# Redesigning a nanobody against a stress-response A/B barrel protein

The target was a stress-response A/B barrel domain-containing protein from Selenastraceae.

Target sequence: MAAHVQHVVVIKFQEHTSDDQIAAFFADALEMTKHIPGITKFVHGPNCSPEGLTGDFTHAFIMSFESAAARDGYLPHDKHEEFKAKWLPSVEKIFVIDI

Starting nanobody, numbered sequentially along the chain: QVQLVESGGGLVQAGGSLRLSCAASRRLTSNTIVAWFRQAPGKEREFVAKIDWGDGRTTYGDSVKGRFTISRDKGKNTVYLQMDSLKPEDTAVYYCAAFILRRRGSVIKITNYWGQGTQVTVSS

In silico complex, binder last:
């Protein structure tokens, strides 16, 4: 039985990216997950940690995969590449950890 | 800092072709993505095509696949967009953008630069 993978992406958007654009980013990401095999869960939101330990990152999502193979198929997937291209102008920094 | 200058826009009849150029003011590095976006009046900006400066890999938006080709000339520090089989709905201002992706440990920082745009008008 393959181990599940949690793909954690922490994001800072460009300063001029509006709240409506941020909502659209996550709506597009959710729509993308419907077209890529092996994604079992998608959660996202703004930082709500009070500890002051997030740097200037503002948002995160967690994309859950049924296996490492599913995550590996997602990374080069055409729908993921199109999503990245569309939103490249809006993102300033990202940090990624898979567990 | 990178300055980008687009050229090659103009008026063309439906079915025709145009080639856009995007010249960068300094040598681009392998960690750069160059892309074309377009915006028609009253519409949101739309992704058209991108090319990885380092390895030449390309990605196209659905509305232009099979009609548009993005390419680069490293010697001239220039990216091209060949637009064939043009349609009236391709009418827009076309913007060139460069995205420099730097790794700082596990963090990827993205710096972007934009040209001023070049008008493409396709008459029916």
């Amino acid at each position: 039985m393959a181990a599940h993978v949690q793909h954690v992406v922490v994001i800072k958007f460009q300063e001029h990216t509006s709240d409506d654009q941020i909502a659209a980013f996550f709506a597009d990401a959710l729509e993308m997950t419907k077209h890529i095999p092996g994604i079992t869960k998608f959660v996202h939101g703004p930082n709500c940690s009070p500890e002051g330990l997030t740097g200037d990152f503002t948002h995160a999502f967690i994309m859950s995969f049924e296996s490492a193979a599913a995550r590996d198929g997602y990374l080069p997937h055409d729908k993921h590449e199109e999503f990245k291209a569309k939103w490249l102008p809006s993102v300033e920094k990202i940090f990624v950890i898979d567990i | 800092q990178v300055q980008l200058v687009e050229s090659g826009g103009g008026l063309v009849q439906a079915g025709g072709s145009l080639r856009l150029s995007c010249a960068a003011s300094r040598r681009l590095t392998s960690n750069t993505i160059v892309a074309w976006f377009r915006q028609a009046p009253g519409k949101e900006r739309e992704f058209v095509a991108k090319i990885d400066w380092g390895d030449g890999r390309t990605t196209y938006g659905d509305s232009v696949k099979g009609r548009f080709t993005i390419s680069r000339d490293k010697g001239k520090n220039t990216v091209y967009l060949q637009m064939d089989s043009l349609k009236p709905e391709d009418t827009a201002v076309y913007y060139c953008a460069a995205f420099i992706l730097r790794r700082r440990g596990s963090v990827i920082k993205i710096t972007n630069y934009w040209g001023q745009g070049t008008q493409v008008t396709v008459s029916s």

Every structure and effect reported here rests on computational prediction, and none was measured.

## CDR3 at the target's strand and helix

The first design put aspartate in place of Val107, leucine in place of Ile108, valine in place of Ile110 and arginine in place of Asn112, all in CDR3. Val107 had touched target Phe57, Lys93 and Phe95, and Asn112 had grazed target Gln14 and Pro89. Ile108 had lain against target Ile94, and Ile110 against target Leu88 and Val91, with their backbones hydrogen-bonded to target Ile94 and Glu92, respectively.

The variant showed greatly reduced predicted binding. The backbone bonds survived and Arg112 bonded to the target's Pro89 backbone, but Asp107 lost target Lys93 and Phe95, and Val110 lost target Val91. Thinner nonpolar packing was a plausible cause, although no single edit could be blamed.

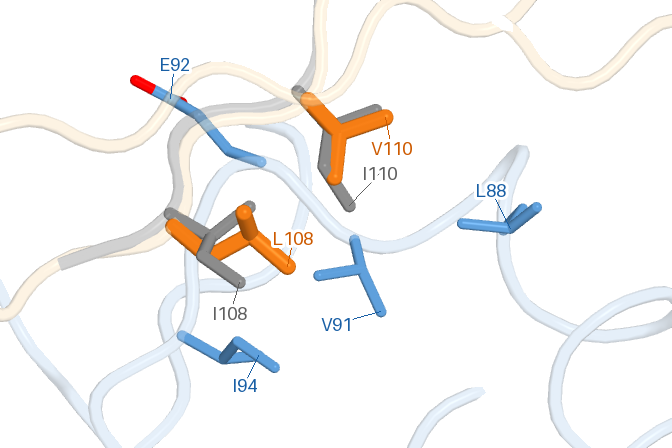
Valine in place of Ile110 and leucine in place of Ile108, with old side chains gray, new ones orange, and target Leu88, Val91, Glu92 and Ile94 blue. The close-ups each come from a single predicted structure, whose polar contacts are dashed; the discussion ignores those that don't recur across predictions.

Again from the starting nanobody, the next design had tryptophan in place of Phe99, valine in place of Ser106, phenylalanine in place of Ile108 and aspartate in place of Asn112. Within CDR3, Phe99 had rested on Leu88 and Pro89 in the target's helix, and Ser106 on Phe95 in its strand. In the prediction, this looked like a far worse binder. No reliable complex emerged, so contacts could not explain why.

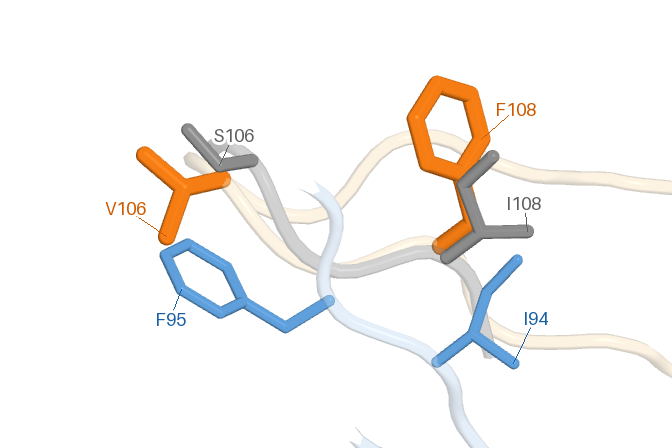
Phenylalanine in place of Ile108 and valine in place of Ser106, with target Ile94 and Phe95.

Another design combined tyrosine in place of Phe99 with leucine in place of each of Thr59, Ile108 and Ile110. Thr59, in CDR2, had touched target Glu82. These edits were predicted to leave the nanobody a much poorer binder. Its placement on the target was uncertain, leaving the cause unknown.

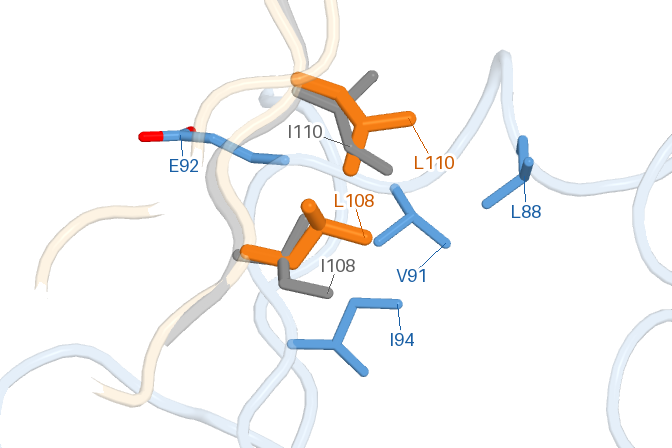
Leucine in place of both Ile110 and Ile108, with target Leu88, Val91, Glu92 and Ile94.

Tyrosine in place of Phe99 was then tried alone, adding a hydroxyl to the ring that met target Leu88 and Pro89. The variant showed reduced binding in the model. Tyr99 kept those contacts and hydrogen-bonded to the backbone of target Ala85, while binder Asn112 bonded to that of target Pro89. However, Ile33 in CDR1 lost target Leu88, suggesting that accommodating the hydroxyl disturbed nearby packing.

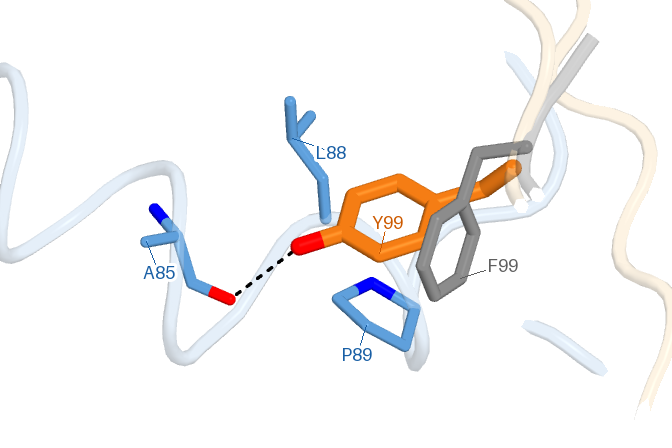
Tyrosine in place of Phe99, with target Ala85, Leu88 and Pro89.

Glutamine in place of Lys109 removed a positive CDR3 charge beside target Lys93. By prediction, the variant looked neither better nor worse than the starting nanobody, which remained the best design so far. Gln109 still lay against target Lys93, so charge seemed to matter little here.

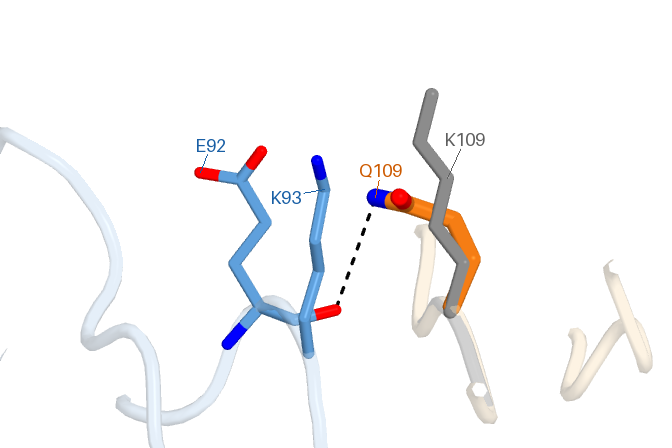
Glutamine in place of Lys109, with target Glu92 and Lys93.

The following design carried valine in place of Ile33, glutamine in place of Ile108, aspartate in place of Ile110 and glutamate in place of Asn112. The isoleucines had together covered target Leu88, Val91 and Ile94. The edits were predicted to make a far poorer binder. No dependable arrangement was found, though polar groups would plausibly suit this hydrophobic patch badly.

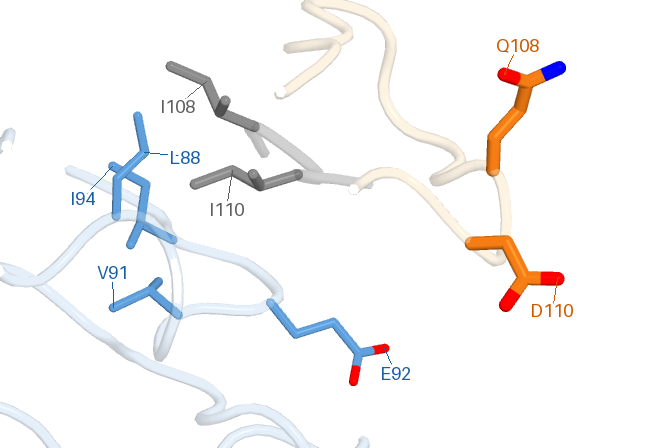
Glutamine in place of Ile108 and aspartate in place of Ile110, overlaid on the earlier pose with target Leu88, Val91, Glu92 and Ile94.

Leucine in place of Ile108, the partner of target Ile94, was next tested alone. The variant showed essentially unchanged predicted binding and was not kept. Leu108 lost the side-chain contact but retained the backbone hydrogen bond, suggesting that this position worked mainly through its backbone.

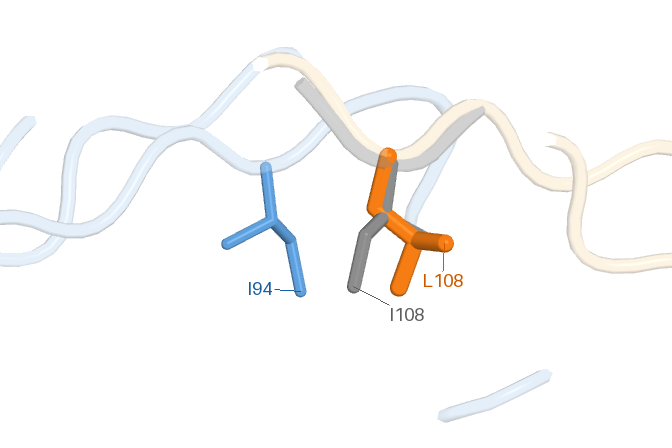
Leucine in place of Ile108, with target Ile94.

Arginine in place of Ser106 put a long, charged side chain where a small one had met target Phe95. The modelled variant looked about as good as the best design so far and was set aside. Arg106 touched the same ring, so length alone apparently offered little.

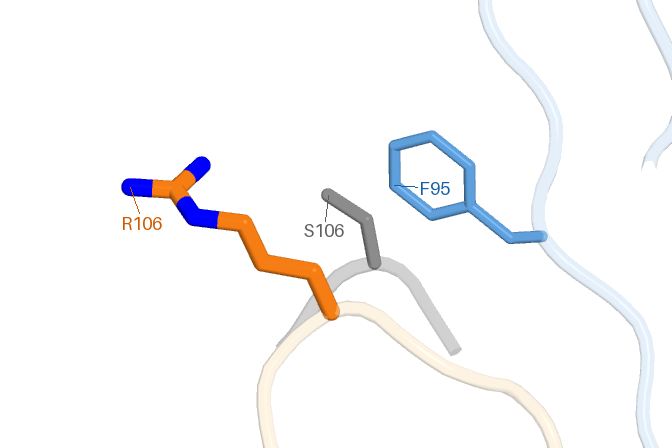
Arginine in place of Ser106, with target Phe95.

Glutamate in place of Phe99 exchanged the ring on target Leu88 and Pro89 for an acid. This edit was predicted to leave a much poorer binder. The complex could not be modelled with confidence, but a carboxylate is costly to strip of water and probably could not replace a ring against nonpolar side chains.

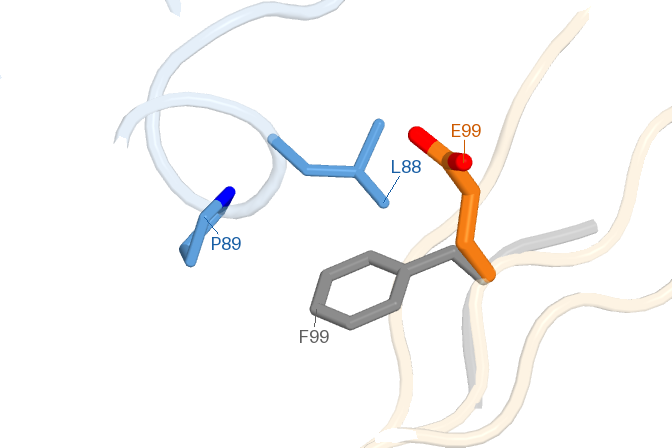
Glutamate in place of Phe99, overlaid on the earlier pose with target Leu88 and Pro89.

Histidine in place of Ile110 altered the side chain seated against target Leu88 and Val91. The variant showed sharply reduced computed binding. His110 kept the backbone bond to target Glu92, touched that residue and Val91, and bonded to the Val91 backbone, but it lost target Leu88. The added polar contact apparently could not repay the missing hydrophobic one.

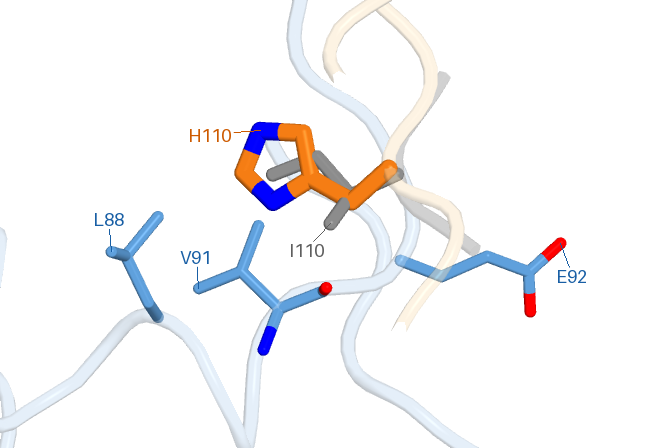
Histidine in place of Ile110, with target Leu88, Val91 and Glu92.

Leucine in place of Ser106 revisited the position beside target Phe95. In the prediction, this looked like a better binder, and it became the best design so far. Leu106 lay against the target's ring, while binder Val107 gave up its own contact there. A branched hydrocarbon probably suited the aromatic surface better than serine or arginine had.

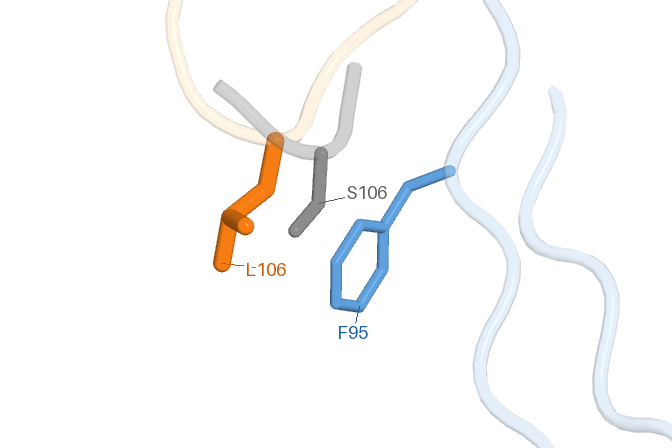
Leucine in place of Ser106, with target Phe95.

## CDR2 and the target's acidic patch

With Leu106 carried forward, the next design added glutamate in place of Ile33, tyrosine in place of Thr59, and valine in place of both Ile108 and Asn112. In that order, the old residues had touched target Leu88, Glu81 and Glu82, Ile94, and (faintly) Gln14 and Pro89. The edits were predicted to yield a far poorer binder.

Glu33 only skimmed target Leu88, Tyr59 lost target Glu82, Val108 kept just its backbone bond, and Val112 made no lasting contact. Binder Lys65 also lost its salt bridge to target Glu82, and binder Lys50 its contact with target Ala85. These scattered losses may have added up.

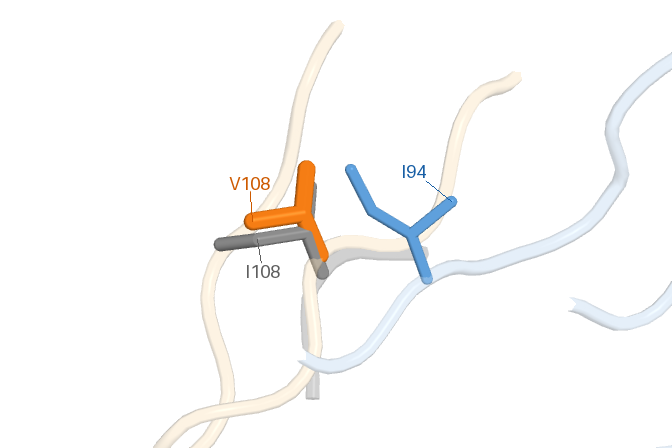
Valine in place of Ile108, with target Ile94.

Glutamine in place of Arg57 was combined with tryptophan in place of Leu106, asparagine in place of Val107 and aspartate in place of Asn112. Arg57, in CDR2, had formed a salt bridge with target Glu81, while Leu106 had met target Phe95 and Val107 target Phe57 and Lys93. The variant showed much weaker predicted binding. The bridge vanished and Asn107 traded target Lys93 for Phe95, which Trp106 still touched. The lost charge pair may have contributed, but its effect was not isolated.

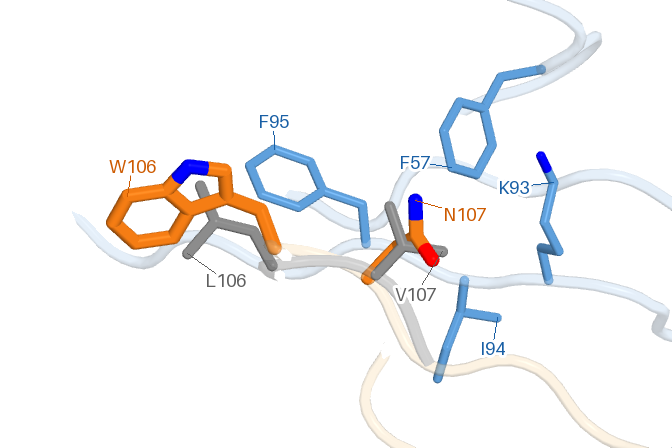
Asparagine in place of Val107 and tryptophan in place of Leu106, with target Phe57, Lys93, Ile94 and Phe95.

Histidine in place of Lys50 changed a CDR2 residue that had formed a salt bridge with target Glu81 and touched target Ala85. The computed variant looked neither better nor worse than the best design so far, and lysine stayed. His50 kept only the Ala85 contact. The bridge seemed dispensable, perhaps because binder Arg57 also paired with target Glu81.

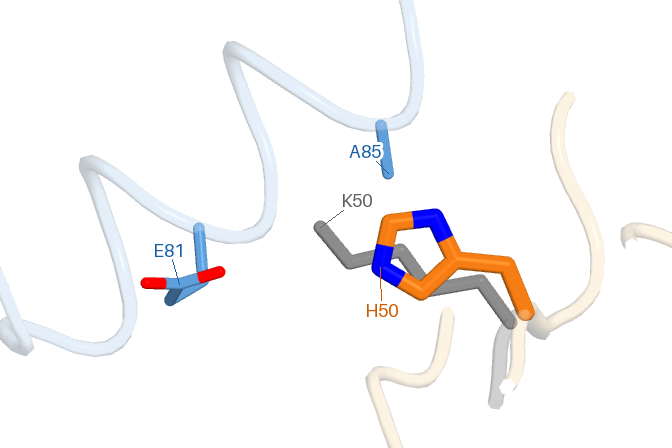
Histidine in place of Lys50, with target Glu81 and Ala85.

## Around target Pro89 and the adjoining strand

Leucine in place of Asn112 made a nonpolar residue of one that had grazed target Gln14 and Pro89. The edit was predicted to leave the nanobody a poorer binder. Leu112 settled against target Pro89, but binder Ile108 lost its packing with target Ile94, and binder Lys50 approached the similarly charged target Lys84. The new contact may have come at the expense of fit elsewhere.

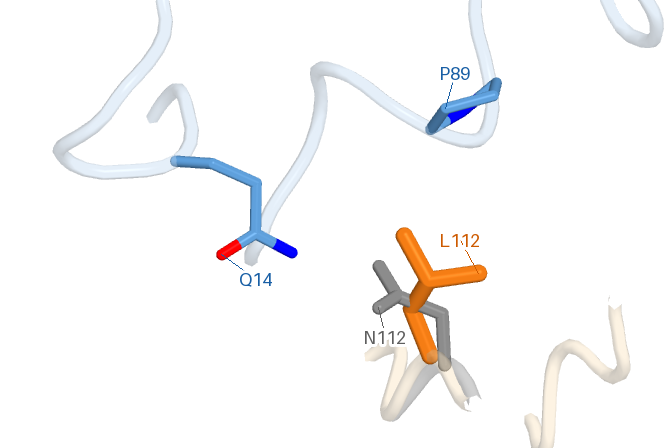
Leucine in place of Asn112, with target Gln14 and Pro89.

Tyrosine in place of Phe99, over target Leu88 and Pro89, was then tried alongside Leu106. The variant showed reduced predicted binding. Tyr99 again bonded to the backbone of target Ala85, and binder Ile33 again lost target Leu88. Other contacts came and went, but this repeated loss supported the inference that the hydroxyl disrupted packing.

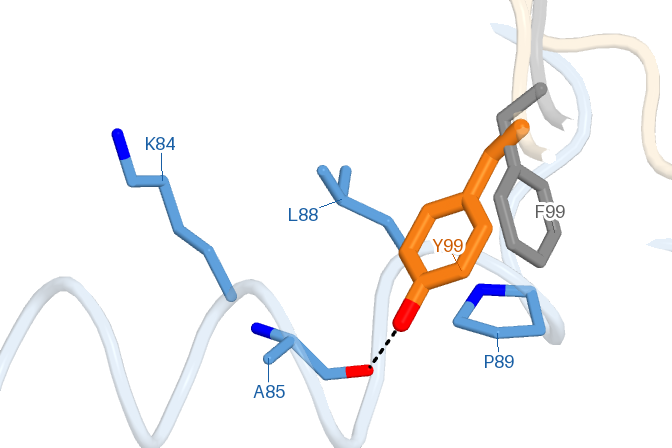
Tyrosine in place of Phe99, with target Lys84, Ala85, Leu88 and Pro89.

Glutamine in place of Asn112 lengthened the amide side chain that had scarcely reached target Gln14 and Pro89. The modelled variant looked like a better binder than the best design so far, and the edit was kept. Gln112 both rested on target Pro89 and hydrogen-bonded to its backbone, while binder Arg57 gained a salt bridge to target Asp78. Glutamine probably combined reach with a hydrogen-bond donor that leucine lacked. Arginine had made similar contacts in the first design, where accompanying edits may have masked any benefit.

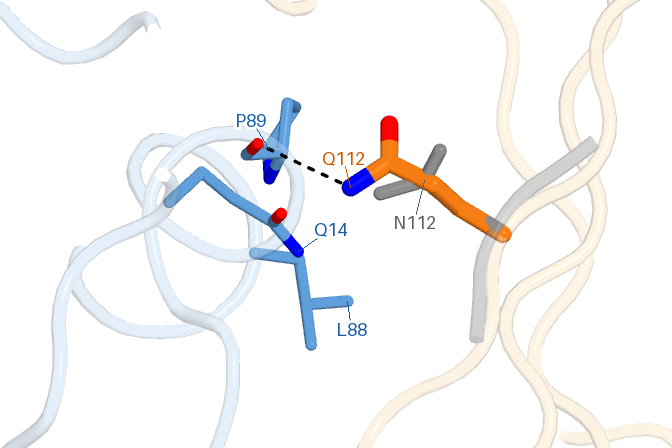
Glutamine in place of Asn112, with target Gln14, Leu88 and Pro89.

The design bearing Leu106 and Gln112 then received arginine in place of Ile33, isoleucine in place of Val107, threonine in place of Ile108 and arginine in place of Lys109. Ile33 had touched target Leu88, Val107 target Phe57 and Lys93, and Ile108 target Ile94, while Lys109 had brushed target Glu92 and Lys93. Together, the edits were predicted to make a better binder, and all were kept.

Ile107 retained valine's partners, Thr108 held only the backbone bond, Arg109 lay against target Lys93 despite their like charges, and Arg33 hardly reached target Leu88. Fuller packing around target Lys93 may have helped, but the contacts did not clearly explain the gain or single out an edit.

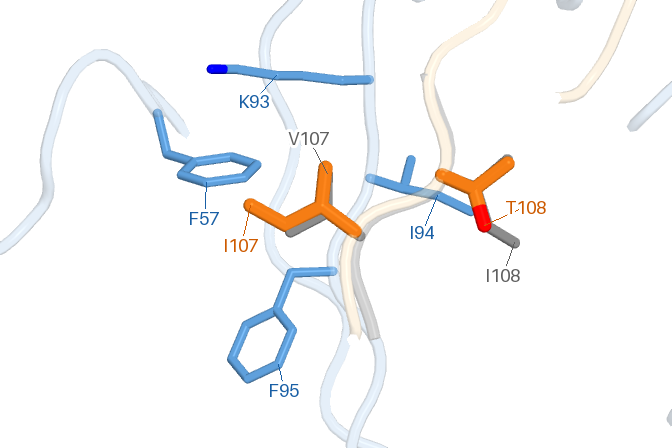
Isoleucine in place of Val107 and threonine in place of Ile108, with target Phe57, Lys93, Ile94 and Phe95.

## The whole interface

This last design was the best overall, with a confidently modelled interface and far better predicted binding than the start. It carried Arg33, Leu106, Ile107, Thr108, Arg109 and Gln112.

Final sequence: QVQLVESGGGLVQAGGSLRLSCAASRRLTSNTRVAWFRQAPGKEREFVAKIDWGDGRTTYGDSVKGRFTISRDKGKNTVYLQMDSLKPEDTAVYYCAAFILRRRGLITRITQYWGQGTQVTVSS

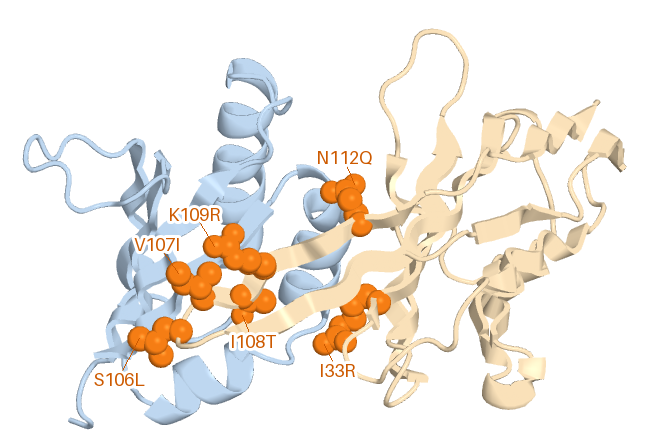
The final complex, with the target pale blue, the binder pale orange and side chains that differ from the start as orange spheres.

The predictions favored a binder that covered target Leu88, Pro89 and Val91 with nonpolar side chains, chiefly Phe99 and Ile110, supported by framework Phe37 and Trp114. They favored leucine at binder position 106 against target Phe95, and glutamine at 112 to reach the backbone of target Pro89. Every improved design kept an aliphatic residue at 107 and the backbone bonds from 108 and 110 to the target's strand, whereas the side chains at 108 and 109 could vary. Binder Arg57 and Lys65 supplied positive charge to target Asp78, Glu81 and Glu82, although the salt bridge from binder Lys50 appeared optional.

The predictions disfavored tyrosine or glutamate at binder position 99, histidine at 110 and leucine at 112. Polar residues at 107 and other replacements at 110 also fared poorly, though only in combination with further edits. At 99 and 110, preserving the hydrophobic fit was favored over gaining a hydrogen bond.